# Substitutions in a nanobody against a biotin carboxyl carrier protein

The nanobody covers a largely nonpolar patch of strands and neighbouring loops on its target, the biotin carboxyl carrier protein of acetyl-CoA carboxylase from Ralstonia solanacearum. All structures and outcomes here come from computed predictions of the interface, and none is measured in a lab.

Target sequence: GGALPPPAAWAAAAVQQSSQSQTQPQPVAAAPQQRELLAPMFGVVHLRPAPGEPVFVQPGQTVQAGQTVCVIEAMKVFNAVVAEHDGTVEAVLVESGTEVEAGQPLFRFA

Starting nanobody: QVQLVETGGGLVQPGGSLRLSCTASGFTFSKRNMTWYRQAPGKQRELVAVILANPNFTNYTDSVRGRFTISRDNTKNMVYLQMNSLKPEDTAVYYCNVQGDDSWGQGTQVTVSS

Predicted starting complex, target first:
Amino acid sequence: GGALPPPAAWAAAAVQQSSQSQTQPQPVAAAPQQRELLAPMFGVVHLRPAPGEPVFVQPGQTVQAGQTVCVIEAMKVFNAVVAEHDGTVEAVLVESGTEVEAGQPLFRFA
Amino acid sequence: QVQLVETGGGLVQPGGSLRLSCTASGFTFSKRNMTWYRQAPGKQRELVAVILANPNFTNYTDSVRGRFTISRDNTKNMVYLQMNSLKPEDTAVYYCNVQGDDSWGQGTQVTVSS
């Protein structure tokens, strides 16, 4: 209650230590952004080549750099989205037929 | 430099079928995404179908889904549109096009009428 969270030595030192941490709660997980493939543009995501066909990739599947993982449809233009690195798909973060924004995560890789 | 020649149009009764062909030249066909558009009198040109060069992906406007099938033959530099269960509303000039390109052929007239 009334204990001052005083800027006493503790509070000041703790604040300095916190500012050194840059307030990024993610520790040294290296390149966390590189584990997710982000939408390069706004549009509608298509996860399969056509209705009734298998999805381009599924969780557990290993992919190579350059391999198509989905197609984004924007303003009647269709663009393949490819894996940037070799890896294994851990999760698919969107549903086919939904709109996505540029920078929205689409896939997570192990 | 892009040249597109559409053929296969004609007069057909409702419920009939036609297969359109497009011969393409002046670009590396196997690397480009191809589309079919149509334009009815007094209307804006509208996308009908698309087929990507890679991956194997096709898509269609809702009014033709399930009735039309786009396909391509990279060895012949051709794209096709198989049109089944034709309706009077499908009457239009049909054009193939390279996705994102401003070059157009003459198109081929499709007329669905009794």

Residues are numbered sequentially along each chain, without an antibody numbering scheme. At the start, the binder's CDR2 loop supplies most of the contact, lying against target H46, P49, F56, T68, V71 and F78. Binder L47, in the framework, rests on target K76, while Q99 in CDR3 meets target V77 and F78. Each design makes substitutions in the parent sequence, meaning the best nanobody so far.

1. What happens with N33Q, F57L, T58S and N59V? In CDR1, N33 grazes target F78. In CDR2, F57 sits against target H46, P49, V71 and F78, T58 shares a backbone hydrogen bond with target P49, and N59 rests on target F78. Predicted binding is much weaker, and no reliable pose emerges. Leucine may cover the patch less well than a phenyl ring, but the substitutions cannot be separated.

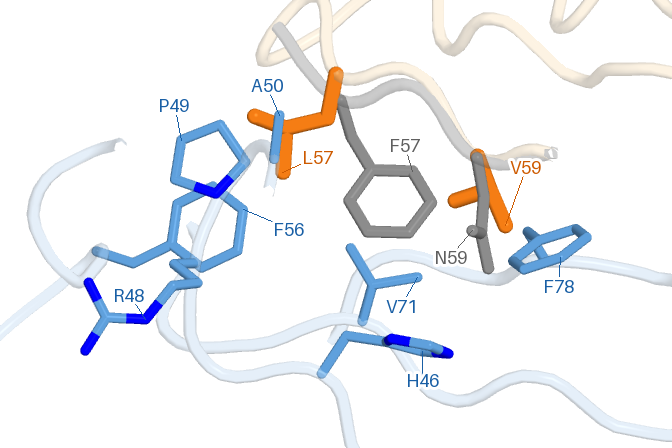
F57L and N59V are overlaid on the parent pose, with old side chains gray, new ones orange, and target residues including H46, P49, V71 and F78 blue. The close-ups each come from a single predicted structure, whose polar contacts are dashed; only those that persist from model to model count as bonds in the text.

2. What does N56A do alone? This CDR2 asparagine only brushes target P49 and F56. The design underperforms badly in silico, with no settled placement on the target. Such light contacts do not explain the loss, so the asparagine may help shape its own loop.

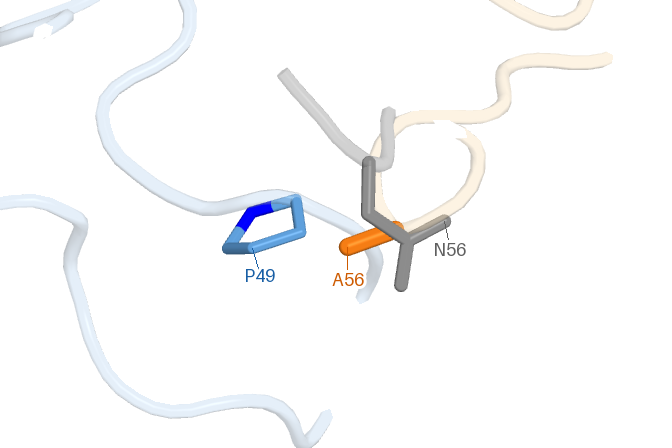
N56A is overlaid on the parent pose beside target P49.

3. How do N33R, N56S, F57G and N59Q fare? N33 and N59 border target F78, N56 skims target P49 and F56, and F57 spans the nonpolar patch. Computed binding goes down sharply, leaving the pose uncertain. Glycine removes the ring and loosens the backbone, which plausibly contributes.

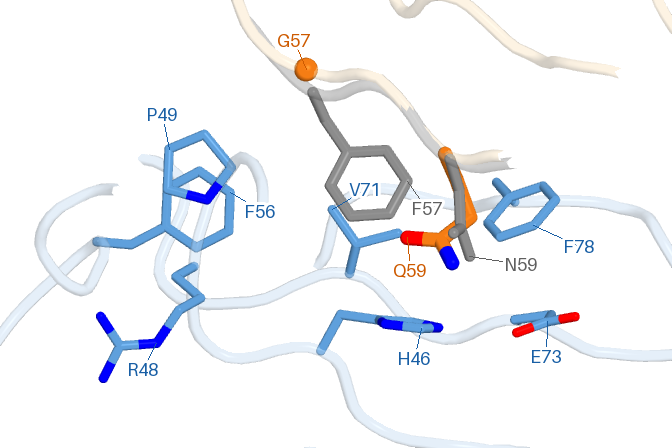
N59Q and F57G are superimposed on the parent pose near target H46, P49, V71 and F78.

4. What follows from N59D, where the asparagine lies against target F78? Predicted affinity decreases greatly, and the new contacts cannot be assigned with confidence. Aspartate has nearly the same shape as asparagine, so the likely cost is a negative charge beside an aromatic ring, or the loss of the amide's hydrogen bond donor.

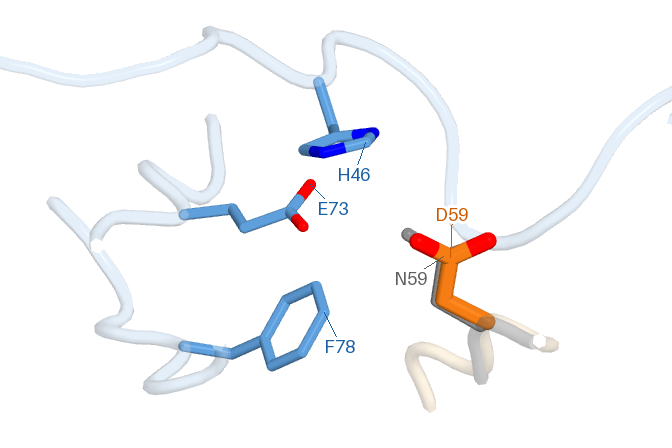
N59D appears with target H46, E73 and F78.

5. What about N33L, L52N, N56V and T58W? L52 in CDR2 presses on target V71, N33 and N56 make glancing contacts, and T58 bonds to the backbone of target P49. This design falls far short of the parent sequence in silico and has no dependable pose. A polar amide facing target V71 is one possible cause.

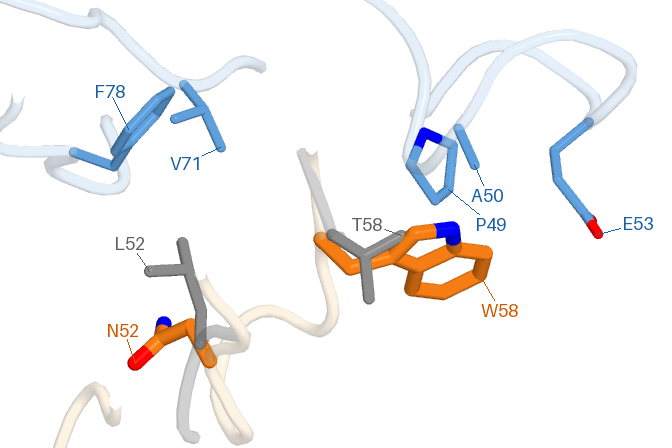
T58W and L52N are laid onto the parent pose near target P49, E53, V71 and F78.

6. How does the binder respond to P55Q, T58S, N59S and Q99R? P55 in CDR2 touches target F56, T68 and V71, while T58 and N59 meet target P49 and F78 respectively. Q99 leans on target V77 and hydrogen bonds to the backbone of target F78. Predicted binding is far weaker, with the arrangement unresolved. Arginine may fail to reproduce glutamine's hydrogen bond, though the other substitutions could matter as much.

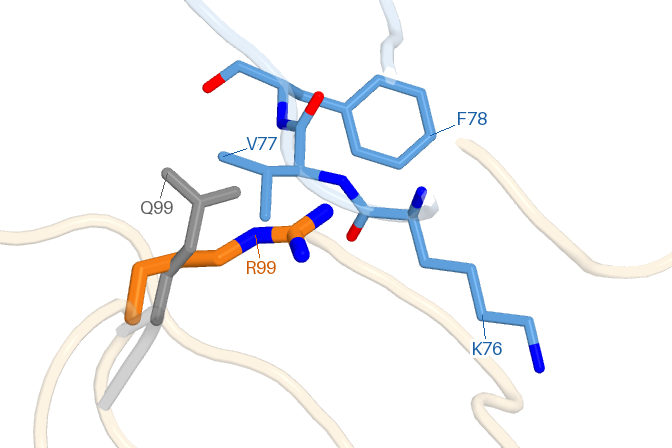
Q99R is overlaid on the parent pose beside target K76, V77 and F78.

7. What comes of N33T, V50P, P55A and F57Y? V50 in CDR2 rests on target F78, which N33 grazes, and P55 and F57 both contact target V71 and its surroundings. Computed binding goes down steeply, and no convincing complex forms. Proline may distort the strand leading into CDR2, or tyrosine's hydroxyl may fit poorly against the patch.

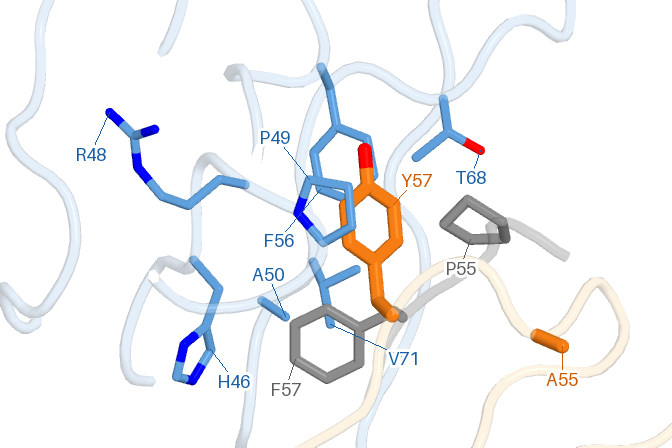
F57Y and P55A are superimposed on the parent pose near target H46, P49, F56, T68 and V71.

8. What does T58R change, given that the threonine holds target P49 through its backbone? The design outperforms the parent sequence in silico. R58 keeps the backbone hydrogen bond and adds a salt bridge to target E53, probably because its long, positive side chain reaches an acid at the edge of the patch. T58R is carried forward.

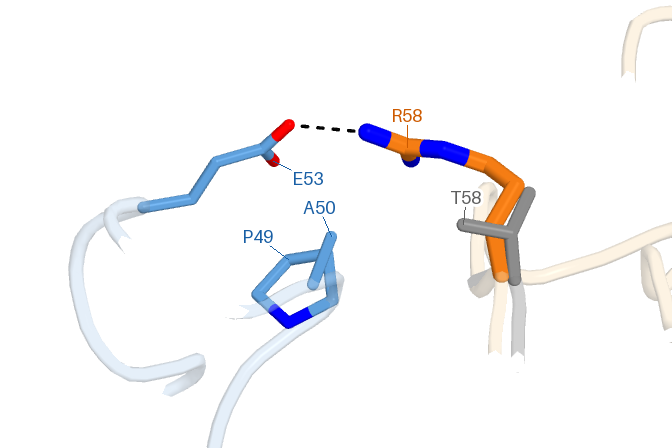
T58R is shown with target P49, A50 and E53.

9. How do N54D, P55L, N56K and R58I compare with the new parent sequence? N54 in CDR2 brushes target A80, P55 now rests on target F56 and T68, N56 grazes target P49, and R58 pairs with target E53. Predicted affinity decreases sharply, without a trustworthy pose. Isoleucine cannot form the salt bridge, which may be part of the cost.

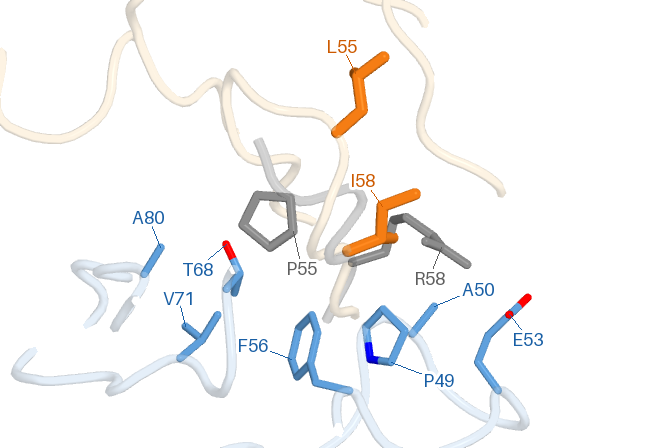
R58I and P55L appear near target P49, E53, F56 and T68.

10. What is the effect of V50F, P55G, F57W and R58F? V50 and F57 share target F78, P55 meets target F56 and T68, and R58 engages target P49 and E53. The design underperforms by a wide margin in silico, and its placement is unclear. Larger rings could crowd the interface, and the charge that pairs with target E53 is gone.

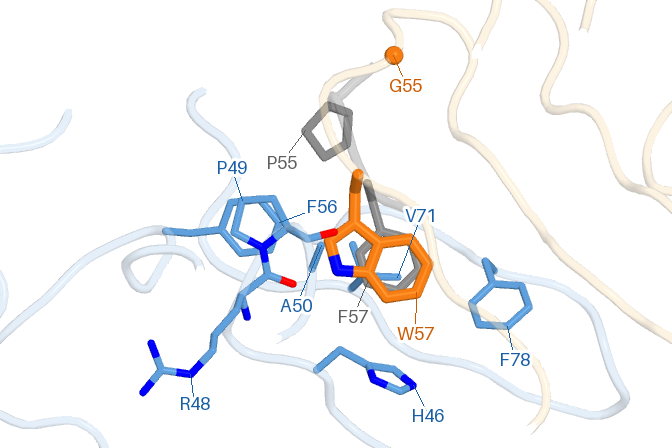
F57W and P55G are laid onto the parent pose near target H46, P49, F56, V71 and F78.

11. What happens with V50T, L52S, N56R and F57R? V50, L52 and F57 together cover target V71 and F78, while N56 skims target P49. Predicted binding is much weaker, and no pose is well supported. Polar and charged side chains probably make poor partners for this hydrophobic surface.

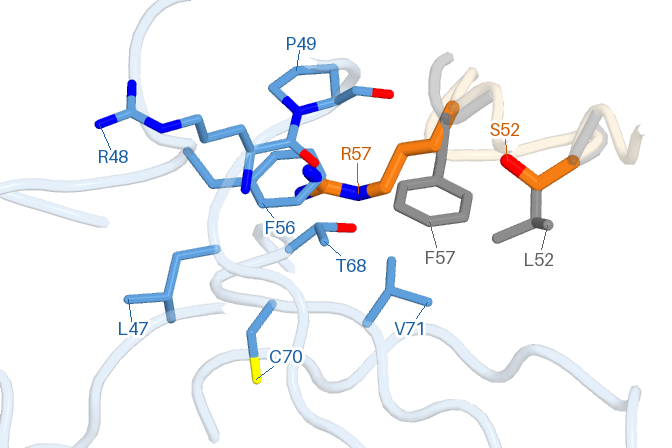
F57R and L52S are overlaid on the parent pose near target P49, F56, T68 and V71.

12. How do V50I, L52R, P55N and F57N fare? V50, L52 and F57 surround target F78, and P55 lies on target F56 and T68. Computed binding goes far down, with no reliable contacts to inspect. Burying arginine or amides without partners is costly, which may account for some of the drop.

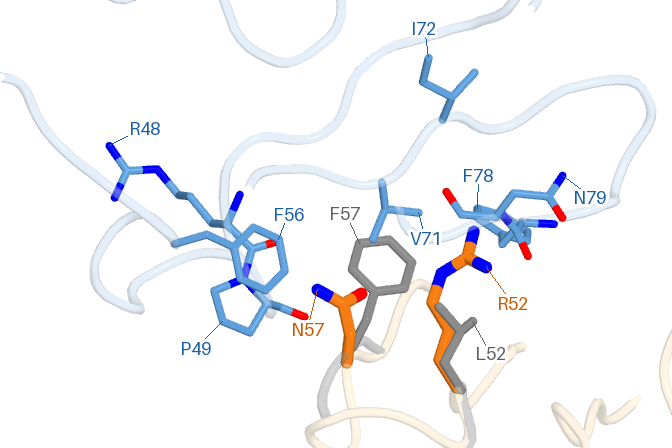
F57N and L52R are superimposed on the parent pose near target P49, F56, V71 and F78.

13. What results from P55L, N56S, F57L and R58W? P55 touches target F56 and T68, N56 and F57 adjoin target P49, and R58 reaches target E53. There is a large decrease in predicted affinity, and the pose is uncertain. The new residues are mostly hydrophobic, which suggests that nonpolar character cannot stand in for shape and charge pairing.

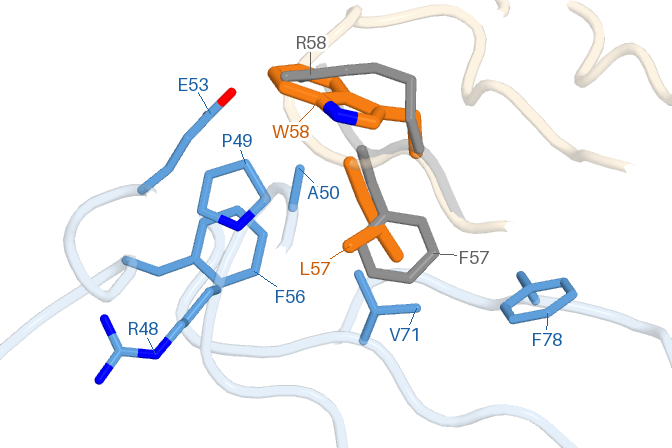
F57L and R58W are laid onto the parent pose near target P49, E53, V71 and F78.

14. What does N56A do with R58 present, when the asparagine only grazes target P49? The design strongly underperforms in silico. A56 still brushes target P49, while binder L52 gains contact with target A80 and binder F57 with target F56. These contacts do not explain the loss, again hinting at a role in loop shape.

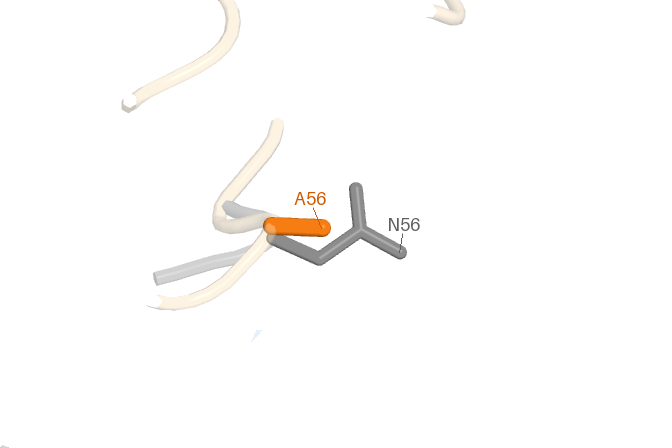
N56A is shown with no target residue near enough to draw.

15. What about R58Y, at the arginine that bonds to the backbone of target P49 and pairs with target E53? Predicted binding is far weaker, and the binder finds no clear placement. Tyrosine cannot make the salt bridge. Since the original threonine holds a pose without one, the bulky ring probably adds a penalty of its own.

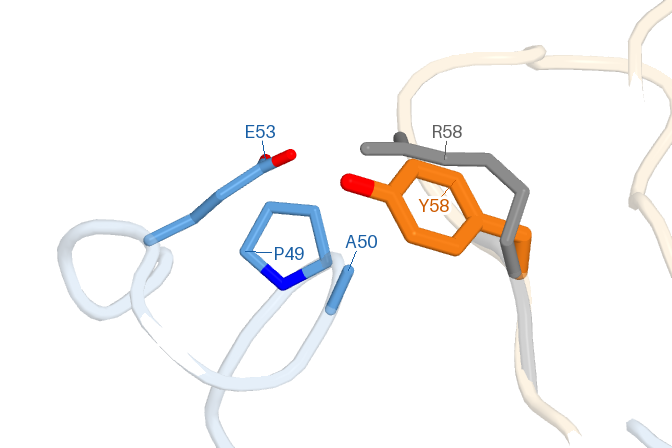
R58Y is overlaid on the parent pose beside target P49, A50 and E53.

16. How does V50I act alone, where the valine lies against target F78? Computed binding goes down markedly. I50 still touches target F78, so the contacts offer no explanation. The space may be too snug for an extra carbon.

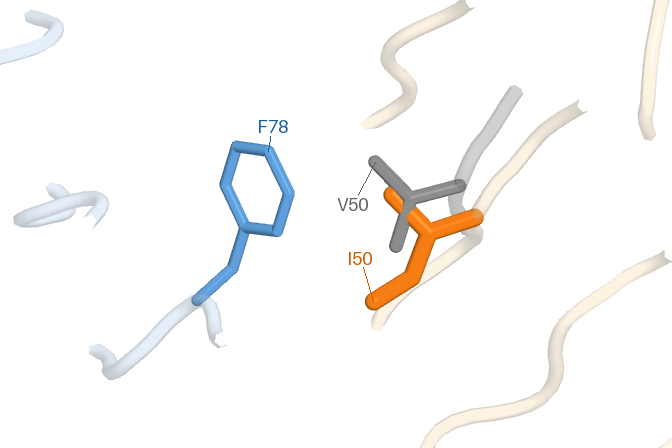
V50I appears beside target F78.

17. What comes of R32Q, N54D, P55A and D102N? R32 in CDR1 and D102 in CDR3 have no lasting target contact, N54 brushes target A80, and P55 rests on target F56 and T68. Predicted affinity increases, and all four substitutions enter the parent sequence. A55 keeps the proline's contacts, D54 grazes target T68, and Q32 and N102 still lack steady contacts. Binder L52 gains target A80 and binder F57 gains target F56. CDR2 may settle more favorably, but design 14 gains the same contacts and loses, and no single substitution can take the credit.

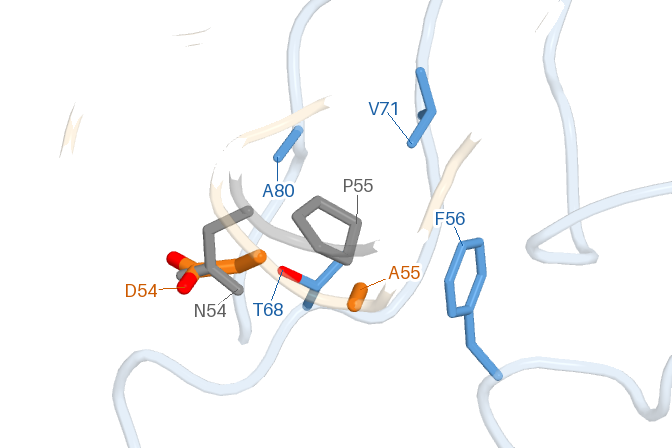
P55A and N54D are shown with target F56, T68, V71 and A80.

18. How does N56A fare in this parent sequence, where the asparagine lightly touches target P49 and E53? Predicted binding is weaker. A56 still skims target P49 but no longer reaches target E53. Since alanine loses in every background tried, a role for asparagine in loop shape seems likelier than dependence on that faint contact.

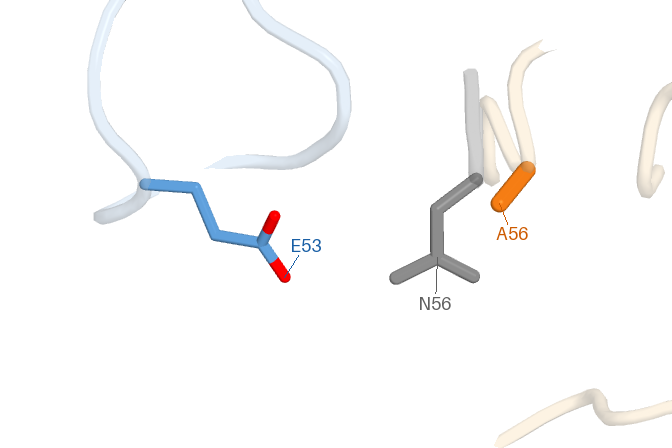
N56A appears with target E53.

19. What does A53P do at a CDR2 position with no lasting target contact? The design underperforms the parent sequence in silico. P53 makes no steady contact either, so the cause is probably indirect, perhaps a restricted backbone that shifts its neighbours in the loop.

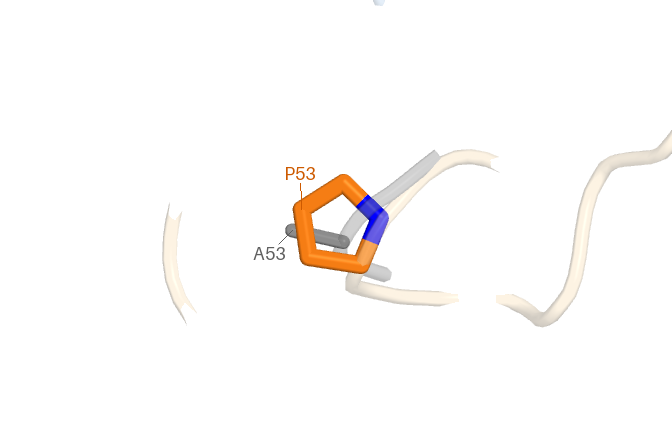
A53P is shown with no target residue close enough to include.

The best overall is design 17, which carries R32Q, N54D, P55A, T58R and D102N. Its predicted binding is much stronger than that of the starting nanobody, and its interface is modelled with confidence.

Final nanobody: QVQLVETGGGLVQPGGSLRLSCTASGFTFSKQNMTWYRQAPGKQRELVAVILADANFRNYTDSVRGRFTISRDNTKNMVYLQMNSLKPEDTAVYYCNVQGDNSWGQGTQVTVSS

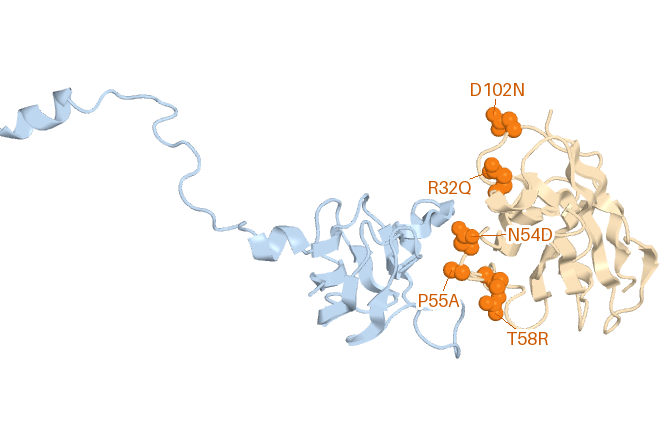
The final complex shows the target in pale blue and the binder in pale orange, with side chains that differ from the start as orange spheres.

The predictions favor a closely fitted hydrophobic centre in CDR2. Binder F57 spreads its ring across target H46, P49, F56, V71 and F78, with V50 against target F78 and L52 against target V71 and A80. A compact residue at binder position 55, alanine in the best design, covers target F56 and T68. Around this centre, they favor arginine at binder position 58, pairing with target E53 while its backbone bonds to target P49, and neutral asparagines at binder positions 56 and 59. The best design also retains L47 on target K76 and Q99 bonded to the backbone of target F78, though neither is tested alone.

Single substitutions argue against isoleucine at binder position 50, proline at 53, alanine at 56, tyrosine at 58 and aspartate at 59. With less certainty, the combined substitutions argue against making the hydrophobic centre polar or resizing F57. The predictions also favor keeping binder A53 and N56, which matter despite having little or no contact with the target.